Designing a nanobody against an Erysipelothrix cupin domain protein

The target is a cupin domain-containing protein from Erysipelothrix.

Target sequence: MELKDYGKEPSIFQIADLARQNDRYRTTLWTGEHVQVTLMSIPSGGGDVGLEIHDNEDQILFIVEGTGYVEMGYEKDNLTIQQEAHEGAMVIVPVNTWHNIKNAGDTTMKLFSIYSPVKHPFNTQQETK

Starting nanobody, numbered sequentially along the chain: QVQLVESGGGLVQAGDSLRLACAASGITSSNYDMGWFRQAPGKEREYIARIFGNSDFTYYADSVKGRYTISRDNAKNTAYLQMNSLKPEDTANYYCAAWVISEDDDEPGYYAYWGQGTQVTVSS

Structure prediction before any mutation:
Amino acid sequence: MELKDYGKEPSIFQIADLARQNDRYRTTLWTGEHVQVTLMSIPSGGGDVGLEIHDNEDQILFIVEGTGYVEMGYEKDNLTIQQEAHEGAMVIVPVNTWHNIKNAGDTTMKLFSIYSPVKHPFNTQQETK
Amino acid sequence: QVQLVESGGGLVQAGDSLRLACAASGITSSNYDMGWFRQAPGKEREYIARIFGNSDFTYYADSVKGRYTISRDNAKNTAYLQMNSLKPEDTANYYCAAWVISEDDDEPGYYAYWGQGTQVTVSS
């Protein structure tokens, strides 16, 4: 399936297959009025999703393949939630929560993410972080 | 200014042990990771170990799992790599890395810093 933004069209995705197919750091798969689905691919050897805080969005991340080390908290320098997360893990990031998922394995980590509301421009295709 | 200085490399015999150290300076954040990479002659750099942030979580590549142990002394900003049961194929230049949280609140994230490397040679 071509990896592009199918936003606003009713869609059915084999989302795990598409997340594994994706080789970009971030590809928006479906950008709607209120939610956005993205695919992410995070290299081993020090790669991560990125330490961030969102002041307007909740975010859900799902690890399709690989192993992550999840950090979350309310203070940038004191991320009190720290946990290894394996394939099938869901990471729920409320608004105003510092968060990161670091690749803790030796293979590329494959994820999909859901934002509400929309975070990234329609049809974002970001090759690297 | 963050700087990483590796030490403890050298020439050893197969089956020997070595302990590498990586002293970091200029880090002001308490939330940073440290890790080790190696590069053998004619080969790509290999990610071999990492100790994550404020936890005891570690990563090891399969090639070194069970033989190498990463640890850190946060008071000294120093990471250690204990290498046991060394083999000739462990011969490489060993590089320390640190992933340090940005001091810039407008650009949050981790920055990676690298040492200059320390040579380990294992003879048969």

All structures and binding effects here are computed predictions that experiments would have to confirm.

Step 1. What does D105E, in the nanobody's CDR3, do?

Result: Computed binding is about unchanged, and the starting nanobody remains the working design. D105 forms a salt bridge with target K76, whereas the longer glutamate only grazes that lysine. The bridge therefore seems to contribute little.

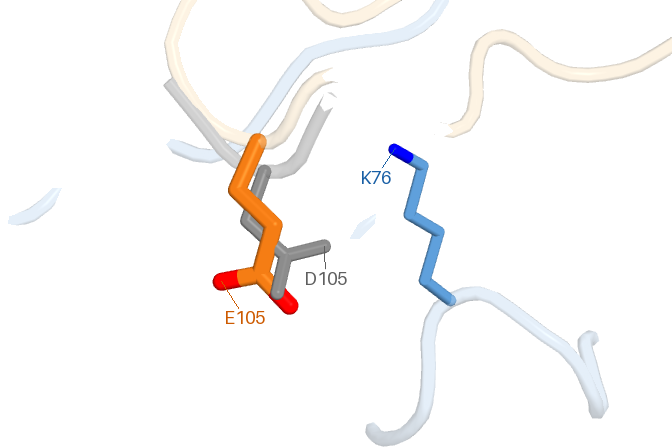
D105E beside target K76, with the old side chain gray, the new one orange and target residues blue. Here and below, any dashes link polar atoms that lie close in one sampled model; only those that persist from model to model count as bonds in the text.

Step 2. How does S102N, also in CDR3, fare?

Result: It scores level with the working design and is not kept. Serine and asparagine both hydrogen-bond to target K76 through their backbone, a contact that needs no particular side chain.

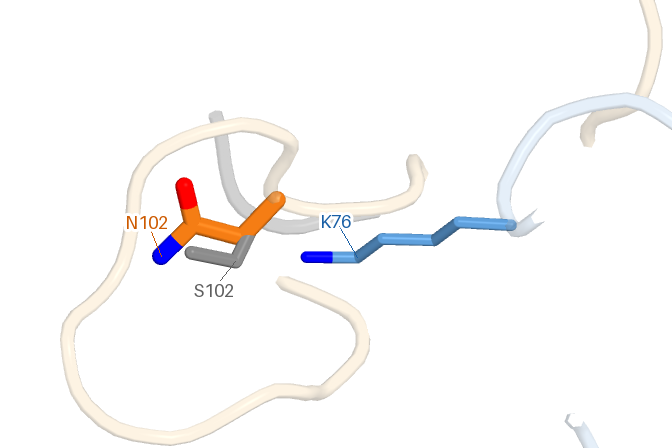
S102N with target K76.

Step 3. What happens with G109T in CDR3?

Result: Computed binding goes down, so glycine stays. G109 lightly touches target L51, and the threonine variant has no reliably predicted placement. The loop may need glycine's small size or backbone freedom.

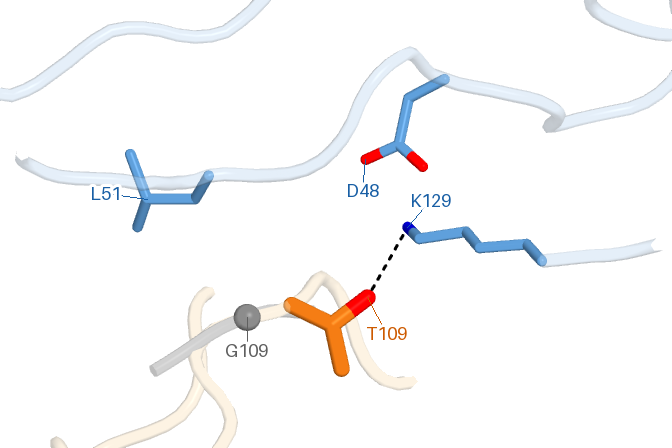
G109T near target D48, L51 and K129.

Step 4. What is the effect of G53P in CDR2?

Result: The mutation is predicted to improve binding and joins the working design. Glycine makes no lasting contact, but proline rests against target Y69, plausibly helping by covering part of the aromatic ring. A hydrogen bond to Y69 also passes from nanobody S55 to the backbone of N54.

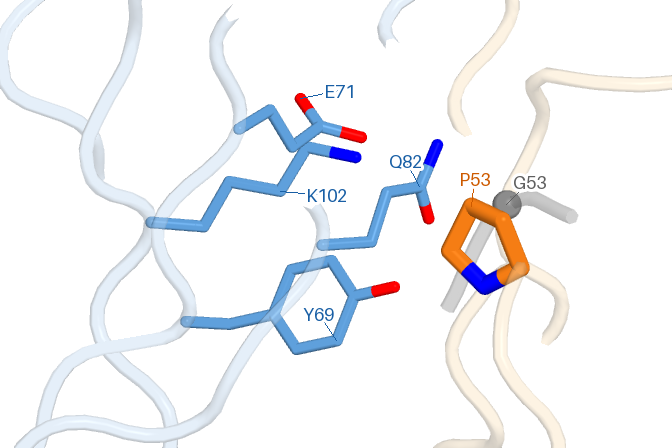
G53P with target Y69, E71, Q82 and K102.

Step 5. How does S102Y in CDR3 compare?

Result: It scores far below the working design and is dropped. Where serine offers a backbone hydrogen bond to target K76, tyrosine leaves the binding arrangement uncertain. Since asparagine is tolerated, the bulky ring may be the difficulty.

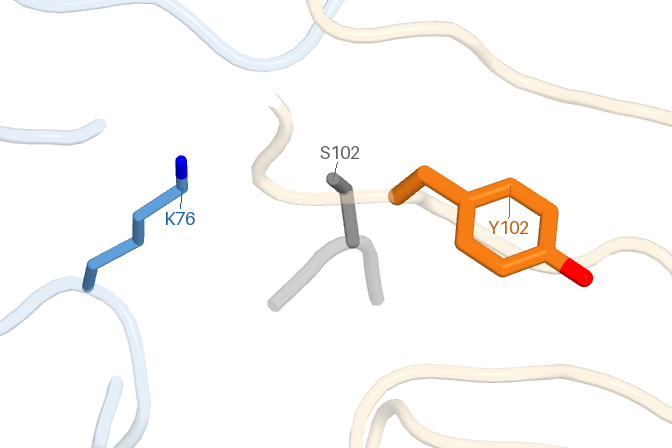
S102Y beside target K76.

Step 6. What follows from I101D in CDR3?

Result: Computed binding goes up, and D101 is carried forward. Isoleucine lies against target L51 and K76. Aspartate keeps the L51 contact but sits near the like-charged target E71, so its own contacts do not explain the gain.

The benefit may come from rearrangement nearby. Nanobody N31 now hydrogen-bonds to target E71 and Q82, and N54 to the Q82 backbone. Nanobody R50 and D62 also lose their like-charge encounters with target K102 and D106, although nanobody Y110 leaves L51.

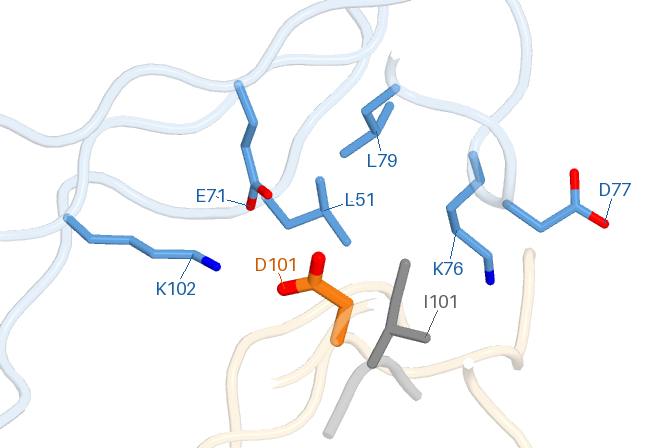
I101D among target L51, E71, K76, D77, L79 and K102.

Step 7. What does D101P do at the same position?

Result: Predicted binding falls sharply, and aspartate stays. Proline still touches target L51 and removes the charge near E71, yet hydrogen bonds from nanobody N31 and N54 to target Q82, and from Y59 to target D106, disappear. Position 101 appears to influence how the wider interface settles.

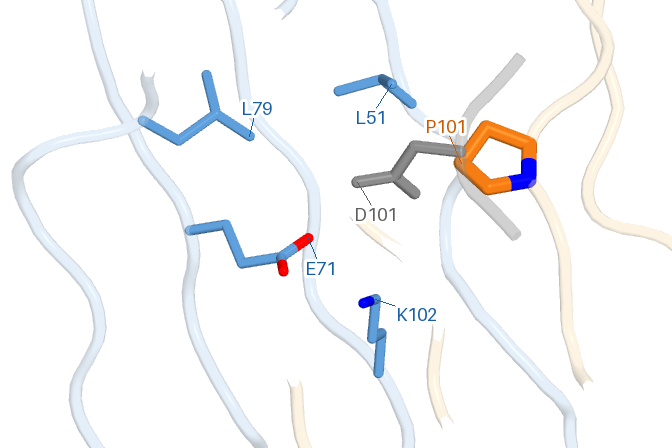
D101P with target L51, E71, L79 and K102.

Step 8. How do S102Q and E103V fare together in CDR3?

Result: The pair scores above the working design, and both are adopted. E103 only brushes target K76, while valine packs against it, probably suiting lysine's hydrocarbon stem. Q102 just reaches target L51, and the backbone hydrogen bonds from nanobody positions 102 and 104 to K76 are lost. Neither mutation can be credited alone.

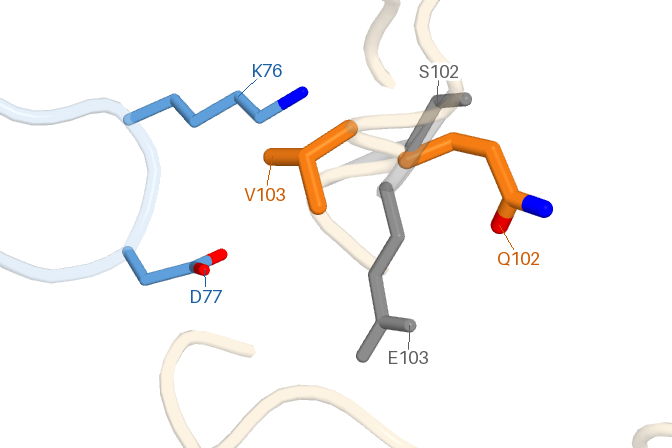
S102Q and E103V near target K76 and D77.

Step 9. What about D101I with V103D, both in CDR3?

Result: Computed binding goes down steeply, and neither is kept. I101 retains contact with target L51, and D103 exchanges valine's packing on target K76 for a salt bridge. Hydrogen bonds from nanobody N31 to target E71 and Y59 to target D106 vanish, while N54 now bonds to target Q82 through its own backbone. The new bridge apparently cannot offset the other changes.

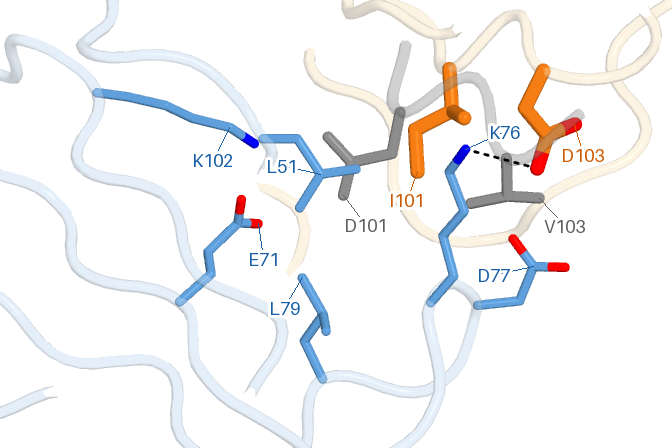
D101I and V103D with target L51, E71, K76, D77, L79 and K102.

Step 10. What happens when F57L in CDR2 accompanies Y110R in CDR3?

Result: The pair is predicted to impair binding severely and is discarded. F57 lies against target Y69, Q83 and E84, and Y110 against target D48 and K102. With both rings gone, no dependable complex emerges. Losing their broad surfaces may be responsible, though the effects cannot be separated.

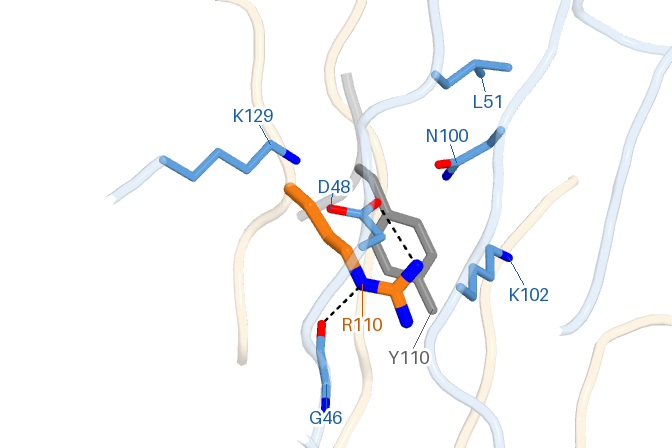
Y110R with target G46, D48, L51, N100, K102 and K129.

Step 11. How do N31K and D33I in CDR1 compare?

Result: This variant scores far below the working design and is set aside, with its position on the target unresolved. N31 hydrogen-bonds to target E71 and Q82, while D33 touches target K102 and forms a salt bridge with it. Isoleucine cannot pair with that charge, and lysine may overreach the asparagine's partners, so either could be costly.

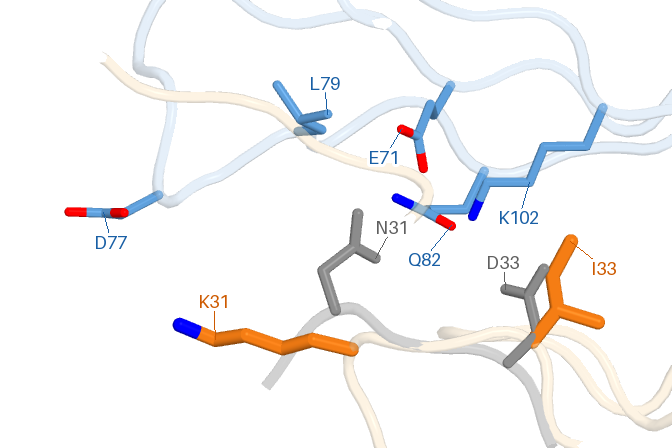
N31K and D33I, laid onto the earlier design's pose, with target E71, D77, L79, Q82 and K102.

Step 12. What is the effect of Y59K in CDR2?

Result: Computed binding drops a long way, so tyrosine remains. Y59 covers target G105 and D106 and hydrogen-bonds to D106. Lysine instead touches target A104 and forms a salt bridge with E84. Nanobody R50 gains a hydrogen bond to the target N103 backbone, but Y47 loses target G45, and N54 loses its packing on Y69 and its bond to Q82. The ring seems to seat the nanobody better than the charge pair does.

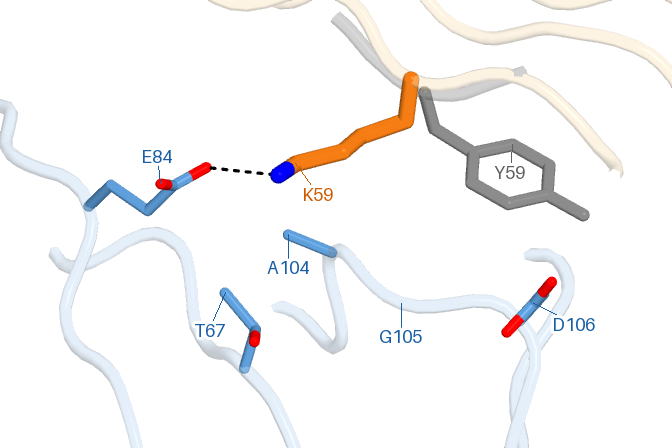
Y59K among target T67, E84, A104, G105 and D106.

Step 13. What do P108L and Y110F do in CDR3?

Result: Together they are predicted to impair binding, and both are dropped. Leucine keeps proline's contact with target W98 and adds L51, while phenylalanine preserves tyrosine's packing on target D48 and K102. Nanobody D33 ends up near the like-charged target E71. That repulsion, or the loss of proline's rigidity or tyrosine's hydroxyl, could explain the decline.

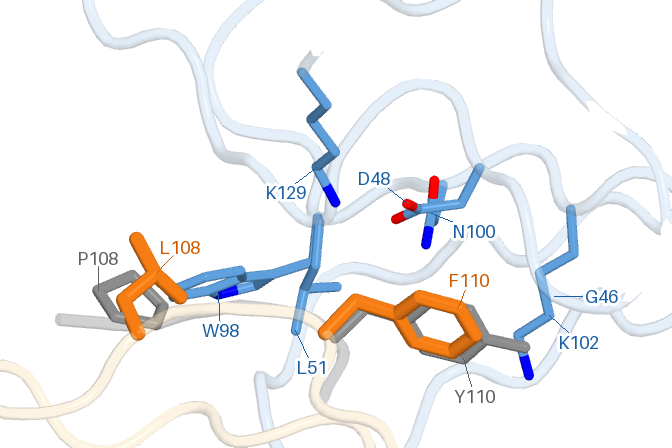
P108L and Y110F with target G46, D48, L51, W98, N100, K102 and K129.

Step 14. How does V103D fare alongside Y110D in CDR3?

Result: Computed binding goes down heavily, and the working design stands. Valine's packing on target K76 gives way to an aspartate near the negative target D77. D110 keeps none of tyrosine's hold on target D48 and K102, and nanobody P108 loses target W98. Lost packing and charge repulsion probably both contribute.

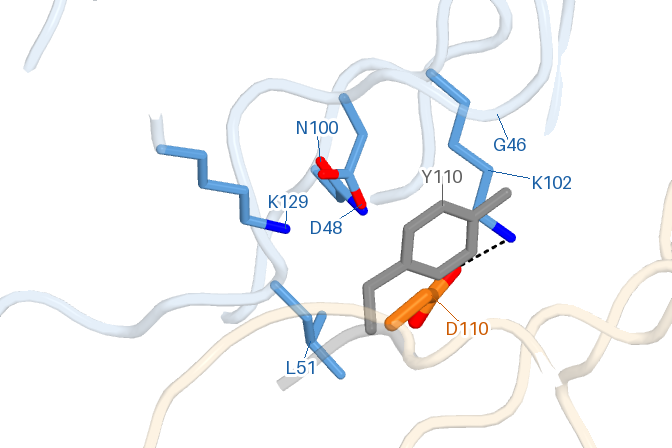
Y110D near target G46, D48, L51, N100, K102 and K129.

Step 15. What follows from M34F in CDR1 with P53K in CDR2?

Result: Predicted binding improves, and both enter the working design. Neither residue at position 34 contacts the target steadily, so any effect there is presumably indirect. At 53, proline's contact with target Y69 is replaced by lysine's with Q82. Nanobody S30 gains a hydrogen bond to the target D77 backbone, while the bonds from N31 to target E71 and Y59 to target D106 go, as does D33's packing on target K102. These exchanges do not clearly explain the gain or single out either mutation.

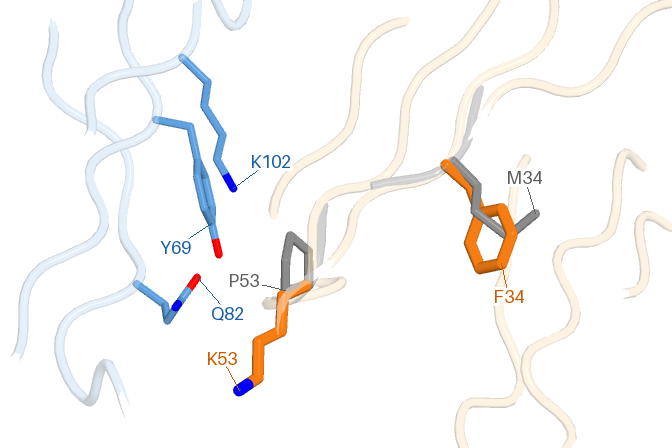
M34F and P53K with target Y69, Q82 and K102.

Step 16. What does P108E in CDR3 do?

Result: It scores far below the working design and is not retained. Proline sits against target W98, whereas glutamate finds no stable partner. A flexible, charged side chain is probably a poor match for that aromatic surface.

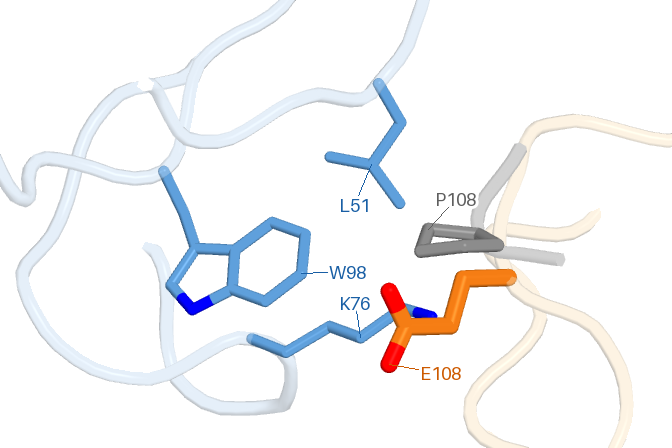
P108E near target L51, K76 and W98.

The best design is the one from step 15, predicted to bind far better than the start and with a confidently modelled interface. It carries M34F, G53K, I101D, S102Q and E103V.

Final nanobody: QVQLVESGGGLVQAGDSLRLACAASGITSSNYDFGWFRQAPGKEREYIARIFKNSDFTYYADSVKGRYTISRDNAKNTAYLQMNSLKPEDTANYYCAAWVDQVDDDEPGYYAYWGQGTQVTVSS

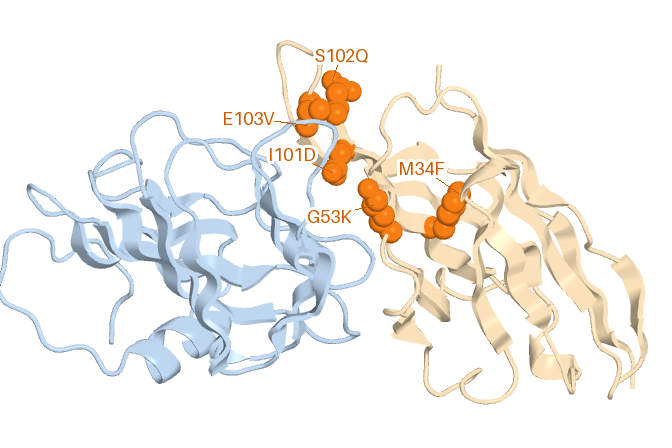
The final complex, with the target pale blue, the nanobody pale orange and side chains that differ from the start as orange spheres.

For this target, the predictions favor broad packing supported by well-placed polar groups. In CDR2, aromatic F52 and F57 meet target Y69, Y59 covers target G105 and D106, K53 lies against target Q82, and polar N54 hydrogen-bonds to Y69 and Q82. In CDR3, nonpolar V103 meets target L51, K76 and W98, P108 rests on W98, and aromatic Y110 covers target D48 and K102. Nanobody F37, Y47 and W99 lie over target G45 and G46, though none was varied. Acidic nanobody D33 and D101 pair with target K102, and D104 with target K76.

The predictions disfavor tyrosine at nanobody position 102, proline at 101, threonine at 109 and charged replacements for Y59 or P108. Charges at 110 and aspartate at 103 also fare poorly, although they are tested only alongside other mutations. Above all, they argue against trading packing for a salt bridge, since both variants that make this exchange lose contacts elsewhere and score far lower.